# Mutating a minibinder against a nuclear transport factor 2 family protein

The target was a nuclear transport factor 2 family protein from Bacteroidota.

Target sequence: MKRIVSVIVVLFVVFQLKGQENNQLNRILISAIDSYTTNNKDLVRNKFSLQDTSRYYICMDGLPADFPYGNVQNATFFSLSNLKGIPDSFKHKLKKGINALFISLNISNNQIIITISERIVRRPKKNNLNIAISDWGIFTYEYSCEKQKWELKEPKYGGV

Starting binder sequence: MRRFVLVDEITVSRKYDSSESLSDVMMELIDRADDKAEEIAKKVLGDDPDRLMVVDSNFQIPAEDDDTLSLKARIYIEV

Modelled complex:
């Protein structure tokens, strides 16, 4: 009985560590998105003649497969990896153009660097895709062994 | 696996002032880049309806006193 309990405890700890790792990365990604989108001064720069200003379009192609999309408020996620699978209502929006967030993830030993770029995305024809970068933010997270957590360094922003 | 080849790089530019909507000027430049890219793609590929053309562009940050907004566009075609 004690040997069976010990095996169960070890298996449980292994599963918790794997889940903890995925949860930490997704929490960091959500934190970076939230930091970018809650900058009230940038709302005036996002032109709303192309889209509803109350919602954010976010390209999901740079996000992990287990990303919890429902945890990002006021966001519509889309993919450009399968252009033929795009819904008709969204094709109309892409024909005019949308202002969307794109996310790039770079991981090293002690840094997670998340680049969020604002892009105007247009698909004026079936086989034509135009992506124009206007603005960006860089969010660097460093692991603190002392505090046992990832800490956001001062974000950097740029663009037009 | 999709492969893309850079076929050209162009710049389109426009003067603007504070009386104009920045987003309208940006969309005008995007439209002009798209038009030029389509023209270039037709010369390179002829009439190939299945190839994807991607225009990957970035607005260039104007100098402090510069009233010109520029869009640098790289034109890629699927191979």
């Amino acid at each position: 009985m004690k040997r069976i309990v010990s095996v169960i405890v070890v298996l449980f700890v292994v599963f918790q560590l794997k889940g903890q790792e995925n949860n930490q990365l997704n929490r960091i990604l959500i934190s970076a998105i939230d930091s970018y989108t809650t900058n009230n001064k940038d709302l005036v720069r996002n032109k709303f003649s192309l889209q509803d200003t109350s919602r954010y379009y976010i390209c999901m192609d740079g996000l992990p497969a287990d990303f919890p999309y429902g945890n990002v408020q006021n966001a519509t996620f889309f993919s450009l990896s399968n252009l033929k699978g795009i819904p008709d209502s969204f094709k109309h929006k892409l024909k005019k153009g949308i202002n969307a967030l794109f996310i790039s993830l770079n991981i090293s030993n002690n840094q997670i660097i998340i680049t969020i770029s604002e892009r105007i995305v247009r698909r004026p024809k079936k086989n034509n895709l135009n992506i124009a970068i206007s603005d960006w933010g860089i969010f660097t997270y460093e692991y603190s062994c002392e505090k046992q957590k990832w800490e956001l360094k001062e974000p950097k922003y740029g663009g037009v | 696996m999709r492969r893309f080849v850079l076929v050209d790089e162009i710049t389109v530019s426009r003067k603007y002032d504070s009386s104009e909507s920045l987003s309208d000027v940006m969309m005008e430049l995007i439209d002009r880049a798209d038009d030029k890219a389509e023209e270039i793609a037709k010369k390179v590929l002829g009439d190939d309806p299945d190839r994807l053309m991607v225009v990957d562009s970035n607005f260039q940050i104007p100098a402090e006193d510069d009233d010109t907004l520029s869009l640098k566009a790289r034109i890629y075609i699927e191979v």

All structures and binding outcomes described here were computed, not measured.

Design 1. The predicted effect of I30K on binding was negative. On the binder's first helix, I30 had rested against target I120 and A132. Lysine kept those contacts and reached target R122, which binder M27 stopped touching. A positive charge probably sat poorly between nonpolar residues and an arginine. The starting binder remained the incumbent.

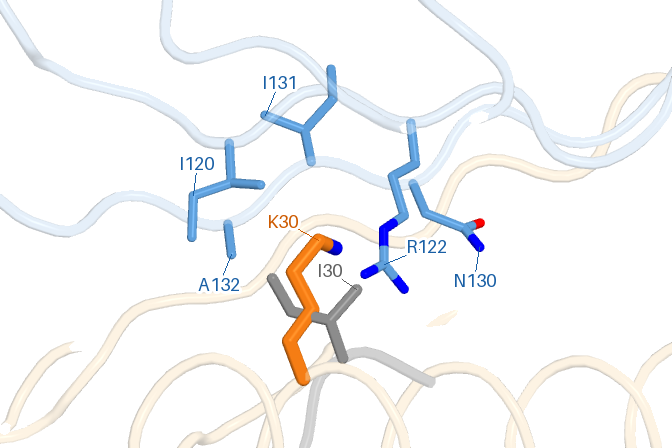
I30K near target I120, R122 and A132, with the old side chain gray, the new one orange and target residues blue. These views use one predicted model apiece and draw its polar contacts as dashes; a bond that most other predictions lack is treated as absent in the text.

Design 2. Carrying I30E, the modelled complex appeared far less stable than the incumbent. No reliable binding pose emerged, leaving no new contacts to inspect. Since both charges fared poorly here, the patch at target I120 and A132 seemed to need a hydrophobic partner. I30 stayed.

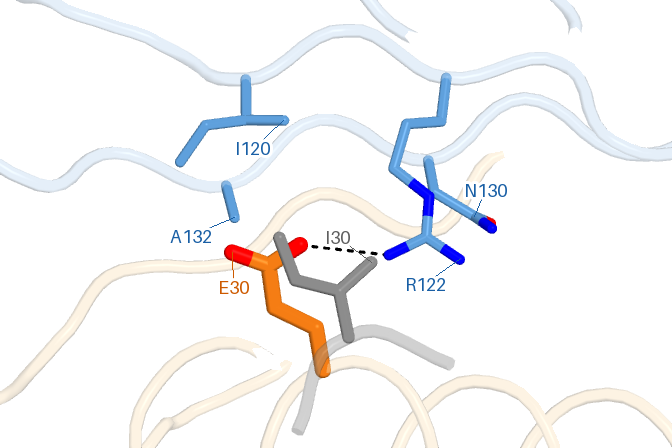
I30E beside target I120, R122, N130 and A132.

Design 3. For D34N, predicted affinity went up. The helix aspartate had formed a salt bridge with target R122 and a hydrogen bond to target N130. Asparagine gave up the bridge but bonded to both N128 and N130 of the target, perhaps because an amide can donate as well as accept hydrogen bonds. This design became the incumbent.

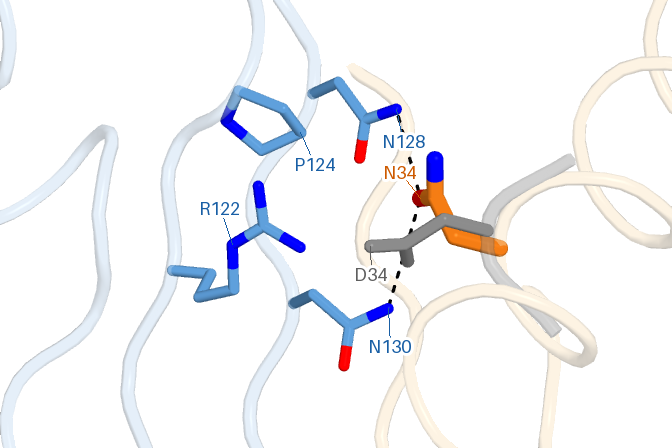
D34N with target R122, N128 and N130.

Design 4. The modelled grip of the S21D+S57G variant tightened. Loop position 21 had no lasting target contact before or after. On the binder's second strand, glycine lost serine's side-chain hydrogen bond to the backbone of target I131 but kept the backbone pairing with target I131 and I133. Binder M26 gained contact with target S134, and binder I30 and N34 with target N130. Removing the side chain may have let the helix settle closer, though neither mutation was tested alone. Both were carried forward.

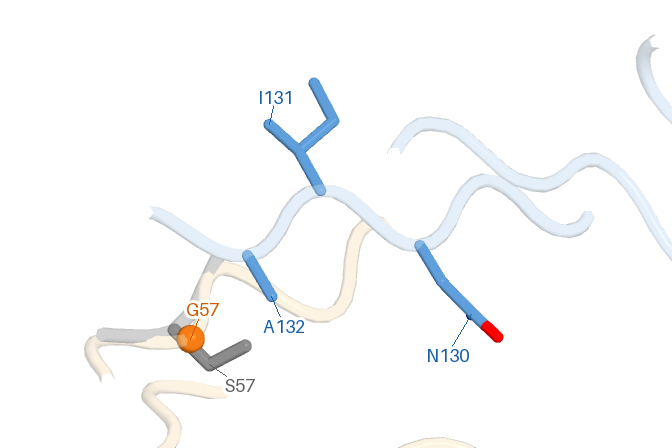
S57G alongside target N130, I131 and A132.

Design 5. With M27E+Q60I in place, the binder was predicted to hold the target more loosely. Helix residue M27 had lain against target F48 and R122; glutamate kept only F48, forming no salt bridge. Binder position 60 lost a faint contact with target V160, and binder M26 left target S134. Losing methionine's nonpolar packing was a plausible but unisolated cause. Neither mutation was kept.

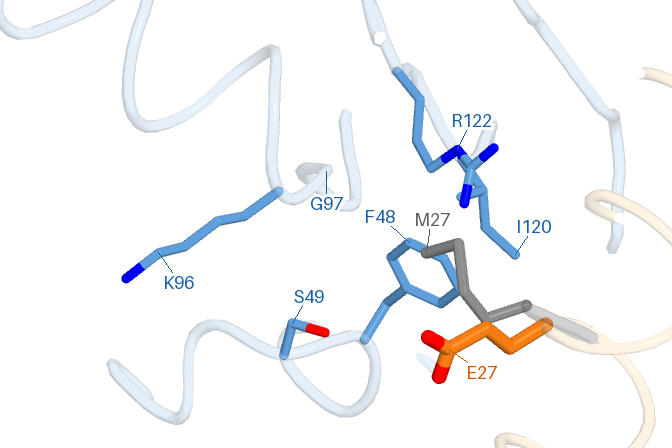
M27E near target F48, I120 and R122.

Design 6. The computed effect of S23Y on binding was roughly neutral. The helix serine had touched target K47 and F48 and hydrogen-bonded to the K47 backbone. Tyrosine retained only F48, while binder V54 gained packing against target L129. The hydrogen bond therefore seemed dispensable, and the incumbent stood.

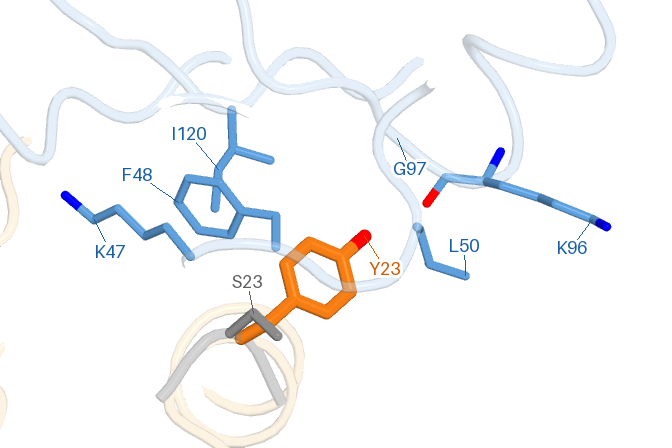
S23Y next to target K47 and F48.

Design 7. Carrying R2K+L52H+V54P, the complex appeared far less stable in prediction, and the binder could not be placed with confidence. R2 had made no regular contact, L52 had nestled against target L83 and N127, and V54 had grazed target L129. Proline may have distorted the pairing strand, or histidine may have suited leucine's site poorly. All three were dropped.

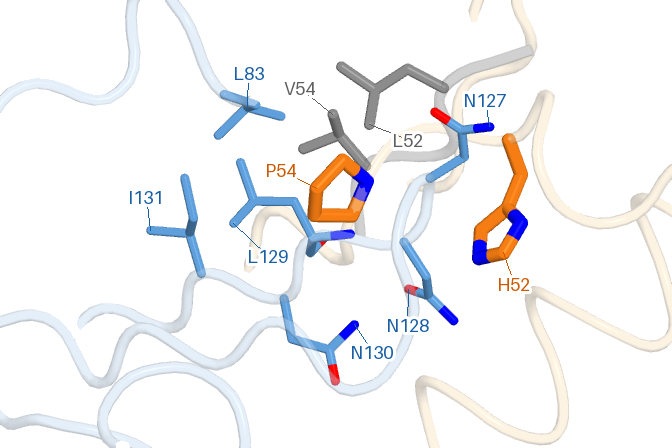
L52H+V54P laid onto the earlier design's pose, with target L83, N127 and L129.

Design 8. For S23D+N58I+A63P, expected affinity rose. Strand residue N58 had only brushed target I133, whereas isoleucine packed against it, a natural hydrophobic match. D23 still touched target K47 and F48 without serine's hydrogen bond, and loop position 63 stayed out of steady contact. Binder I30 gained target R122, while target V160 gained binder I61 and lost binder M26. The added packing may have helped, but no mutation could be credited alone. This became the incumbent.

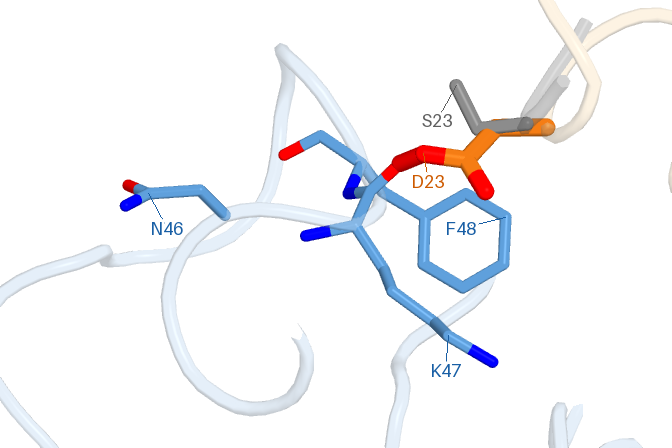
S23D beside target N46, K47 and F48.

Design 9. The predicted grip of the D23E+M27Y+D56N variant hardly changed. E23 exchanged target K47 and F48 for a hydrogen bond to target N99. Y27 left target F48, kept R122 and reached G97 and I120, while binder I30 lost target R122. Position 56 still only skimmed target I131. Gains and losses possibly cancelled, and the incumbent was retained.

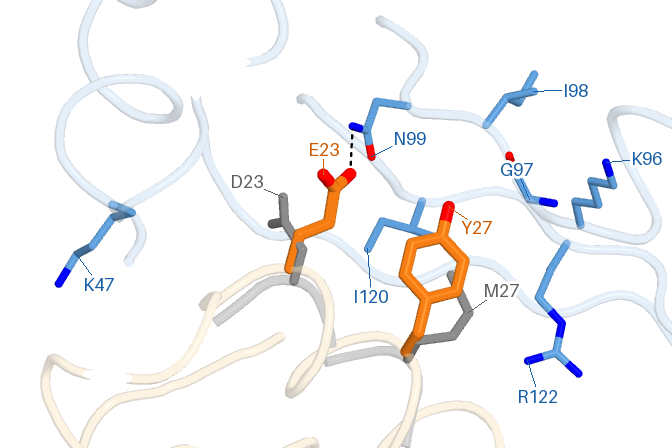
D23E+M27Y among target K47, G97, N99, I120 and R122.

Design 10. With I30V+D56W+L71I in place, the binder was expected to bind far more loosely. The shorter valine lost target A132, and position 71, on the third strand, lost its marginal contact with the same residue. W56 lay against target I133 instead of grazing I131. Binder M27 and E38 gained packing on target I120 and K125, respectively. A gap over target A132 might have outweighed these additions, although the mutations were not separated. None was kept.

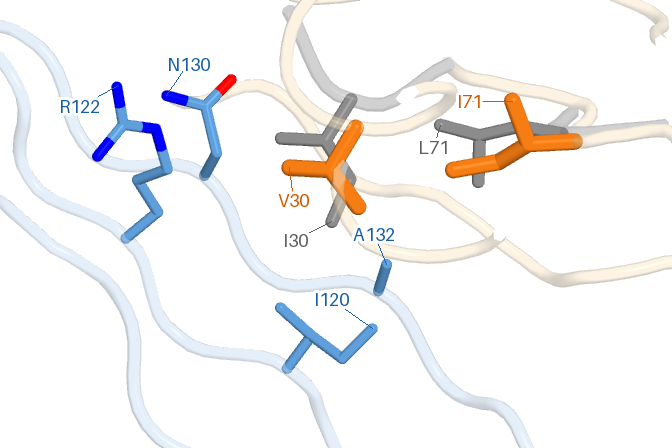
I30V+L71I with target I120, R122, N130 and A132.

Design 11. The modelled effect of D23Y+V55H+L69R was strongly negative. H55 preserved the backbone pairing and added a hydrogen bond to target N130, while Y23 kept target F48 but lost K47. Unlike leucine, R69 did not cover target V160, which binder I61 also left. Tyrosine at 23 had been tolerated in design 6, so suspicion fell on the lost hydrophobic cover or on a bulky, polar histidine in the strand. The incumbent stayed.

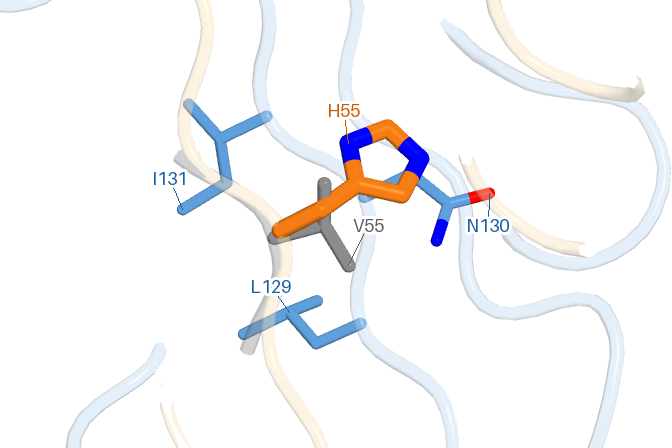
V55H alongside target L129, N130 and I131.

Design 12. Carrying M26K, the computed complex appeared about as stable as the incumbent. The helix methionine had touched target I120 and S134; lysine kept I120 and hydrogen-bonded to the backbone of target V160. Binder D23 gained a salt bridge with target K47, but binder F59 and L69 lost target V160. Polar gains seemingly offset lost packing, and M26 was retained.

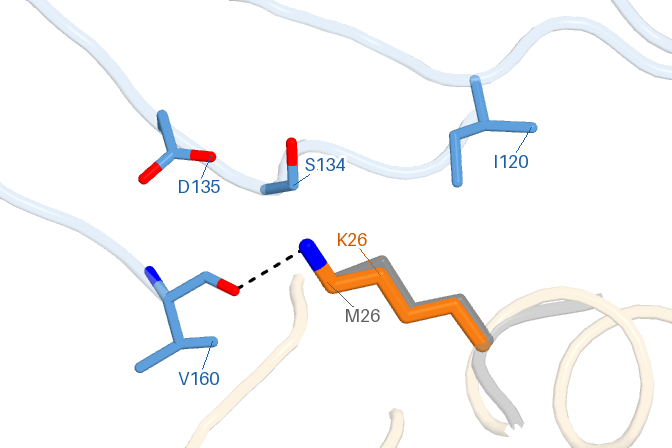
M26K near target I120, S134 and V160.

Design 13. For Q60W, predicted affinity stayed essentially flat. Glutamine and tryptophan alike only grazed target V160, and binder I30 lost target R122. The large ring apparently found little to bury itself against from this strand position. It was not carried forward.

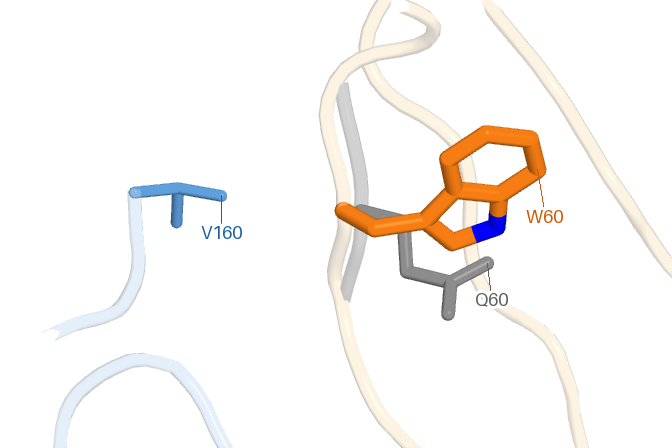
Q60W with target V160.

Design 14. The expected grip of the R2M+D23L variant neither tightened nor loosened appreciably. Position 2 still had no persistent contact, and leucine touched target K47 and F48 as aspartate had, suggesting that charge at 23 mattered little. Binder M26 lost target S134 and binder I30 lost target R122, at no evident cost. The incumbent held.

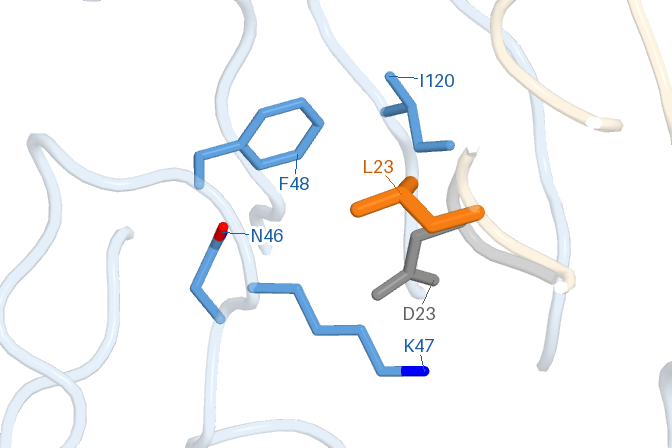
D23L beside target N46, K47 and F48.

Design 15. With R2P+D23Y in place, the binder was predicted to bind much as before. P2, like arginine, made no sustained contact. Y23 kept target F48 and traded K47 for I120, while binder I30 again lost target R122. This tolerance of tyrosine pointed further toward V55H or L69R as the trouble in design 11. Neither new mutation was adopted.

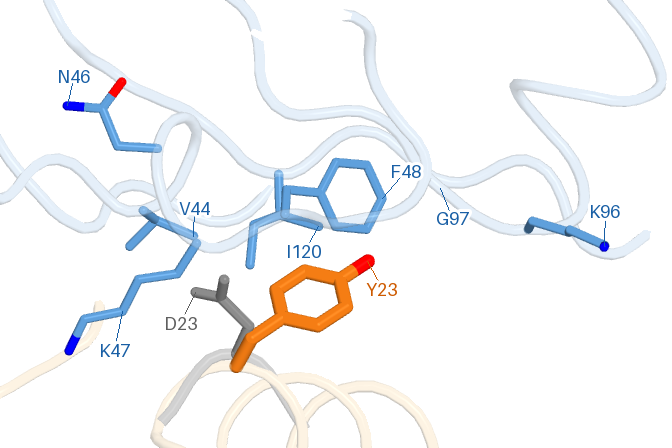
D23Y near target K47, F48 and I120.

Design 16. The predicted effect of R2D+F59D was strongly negative, and no dependable pose was found. Strand residue F59 had packed against target I120, A132, S134 and V160 while pairing with the backbone of target I133. Position 2 had tolerated methionine and proline, so the likelier cause was a small, charged side chain replacing the ring on this mostly nonpolar patch. Both mutations were discarded.

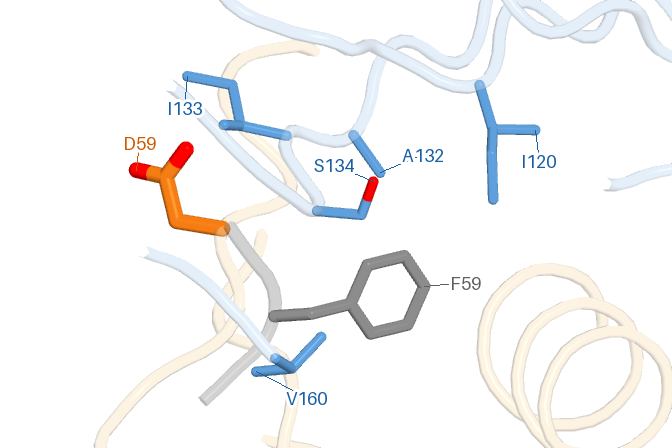
F59D laid onto the earlier design's pose, with target I120, A132, S134 and V160.

The best overall was design 8, which carried S21D+S23D+D34N+S57G+N58I+A63P. It was predicted to bind far better than the starting binder, with a confidently modelled interface.

Final binder sequence: MRRFVLVDEITVSRKYDSSEDLDDVMMELIDRANDKAEEIAKKVLGDDPDRLMVVDGIFQIPPEDDDTLSLKARIYIEV

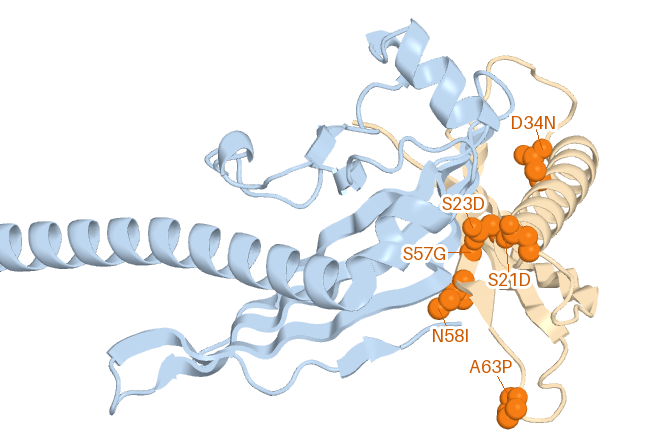
The whole final complex, with the target pale blue, the binder pale orange and side chains that differ from the start as orange spheres.

The predictions favored a binder strand whose backbone at positions 53, 55, 57 and 59 paired with target N127, L129, I131 and I133. They also favored hydrophobic cover: binder I30 and F59 over target I120 and A132, binder I61 and L69 on target V160, and binder L52 on target L83. Glycine at 57 and isoleucine at 58 belonged to improved designs, though neither was tested alone.

At the polar edge, the predictions preferred an amide at binder position 34, facing target N128 and N130. Acidic binder residues D31 and E38, never varied, formed salt bridges with target R122 and K125, respectively. Binder position 23 accepted varied side chains, while 26 tolerated lysine and 60 tryptophan.

The predictions argued against charge at binder position 30. From combined mutations, and so less certainly, they also disfavored charge at 27, 59 or 69, a shorter side chain at 30, histidine at 52 or 55, and proline within the pairing strand.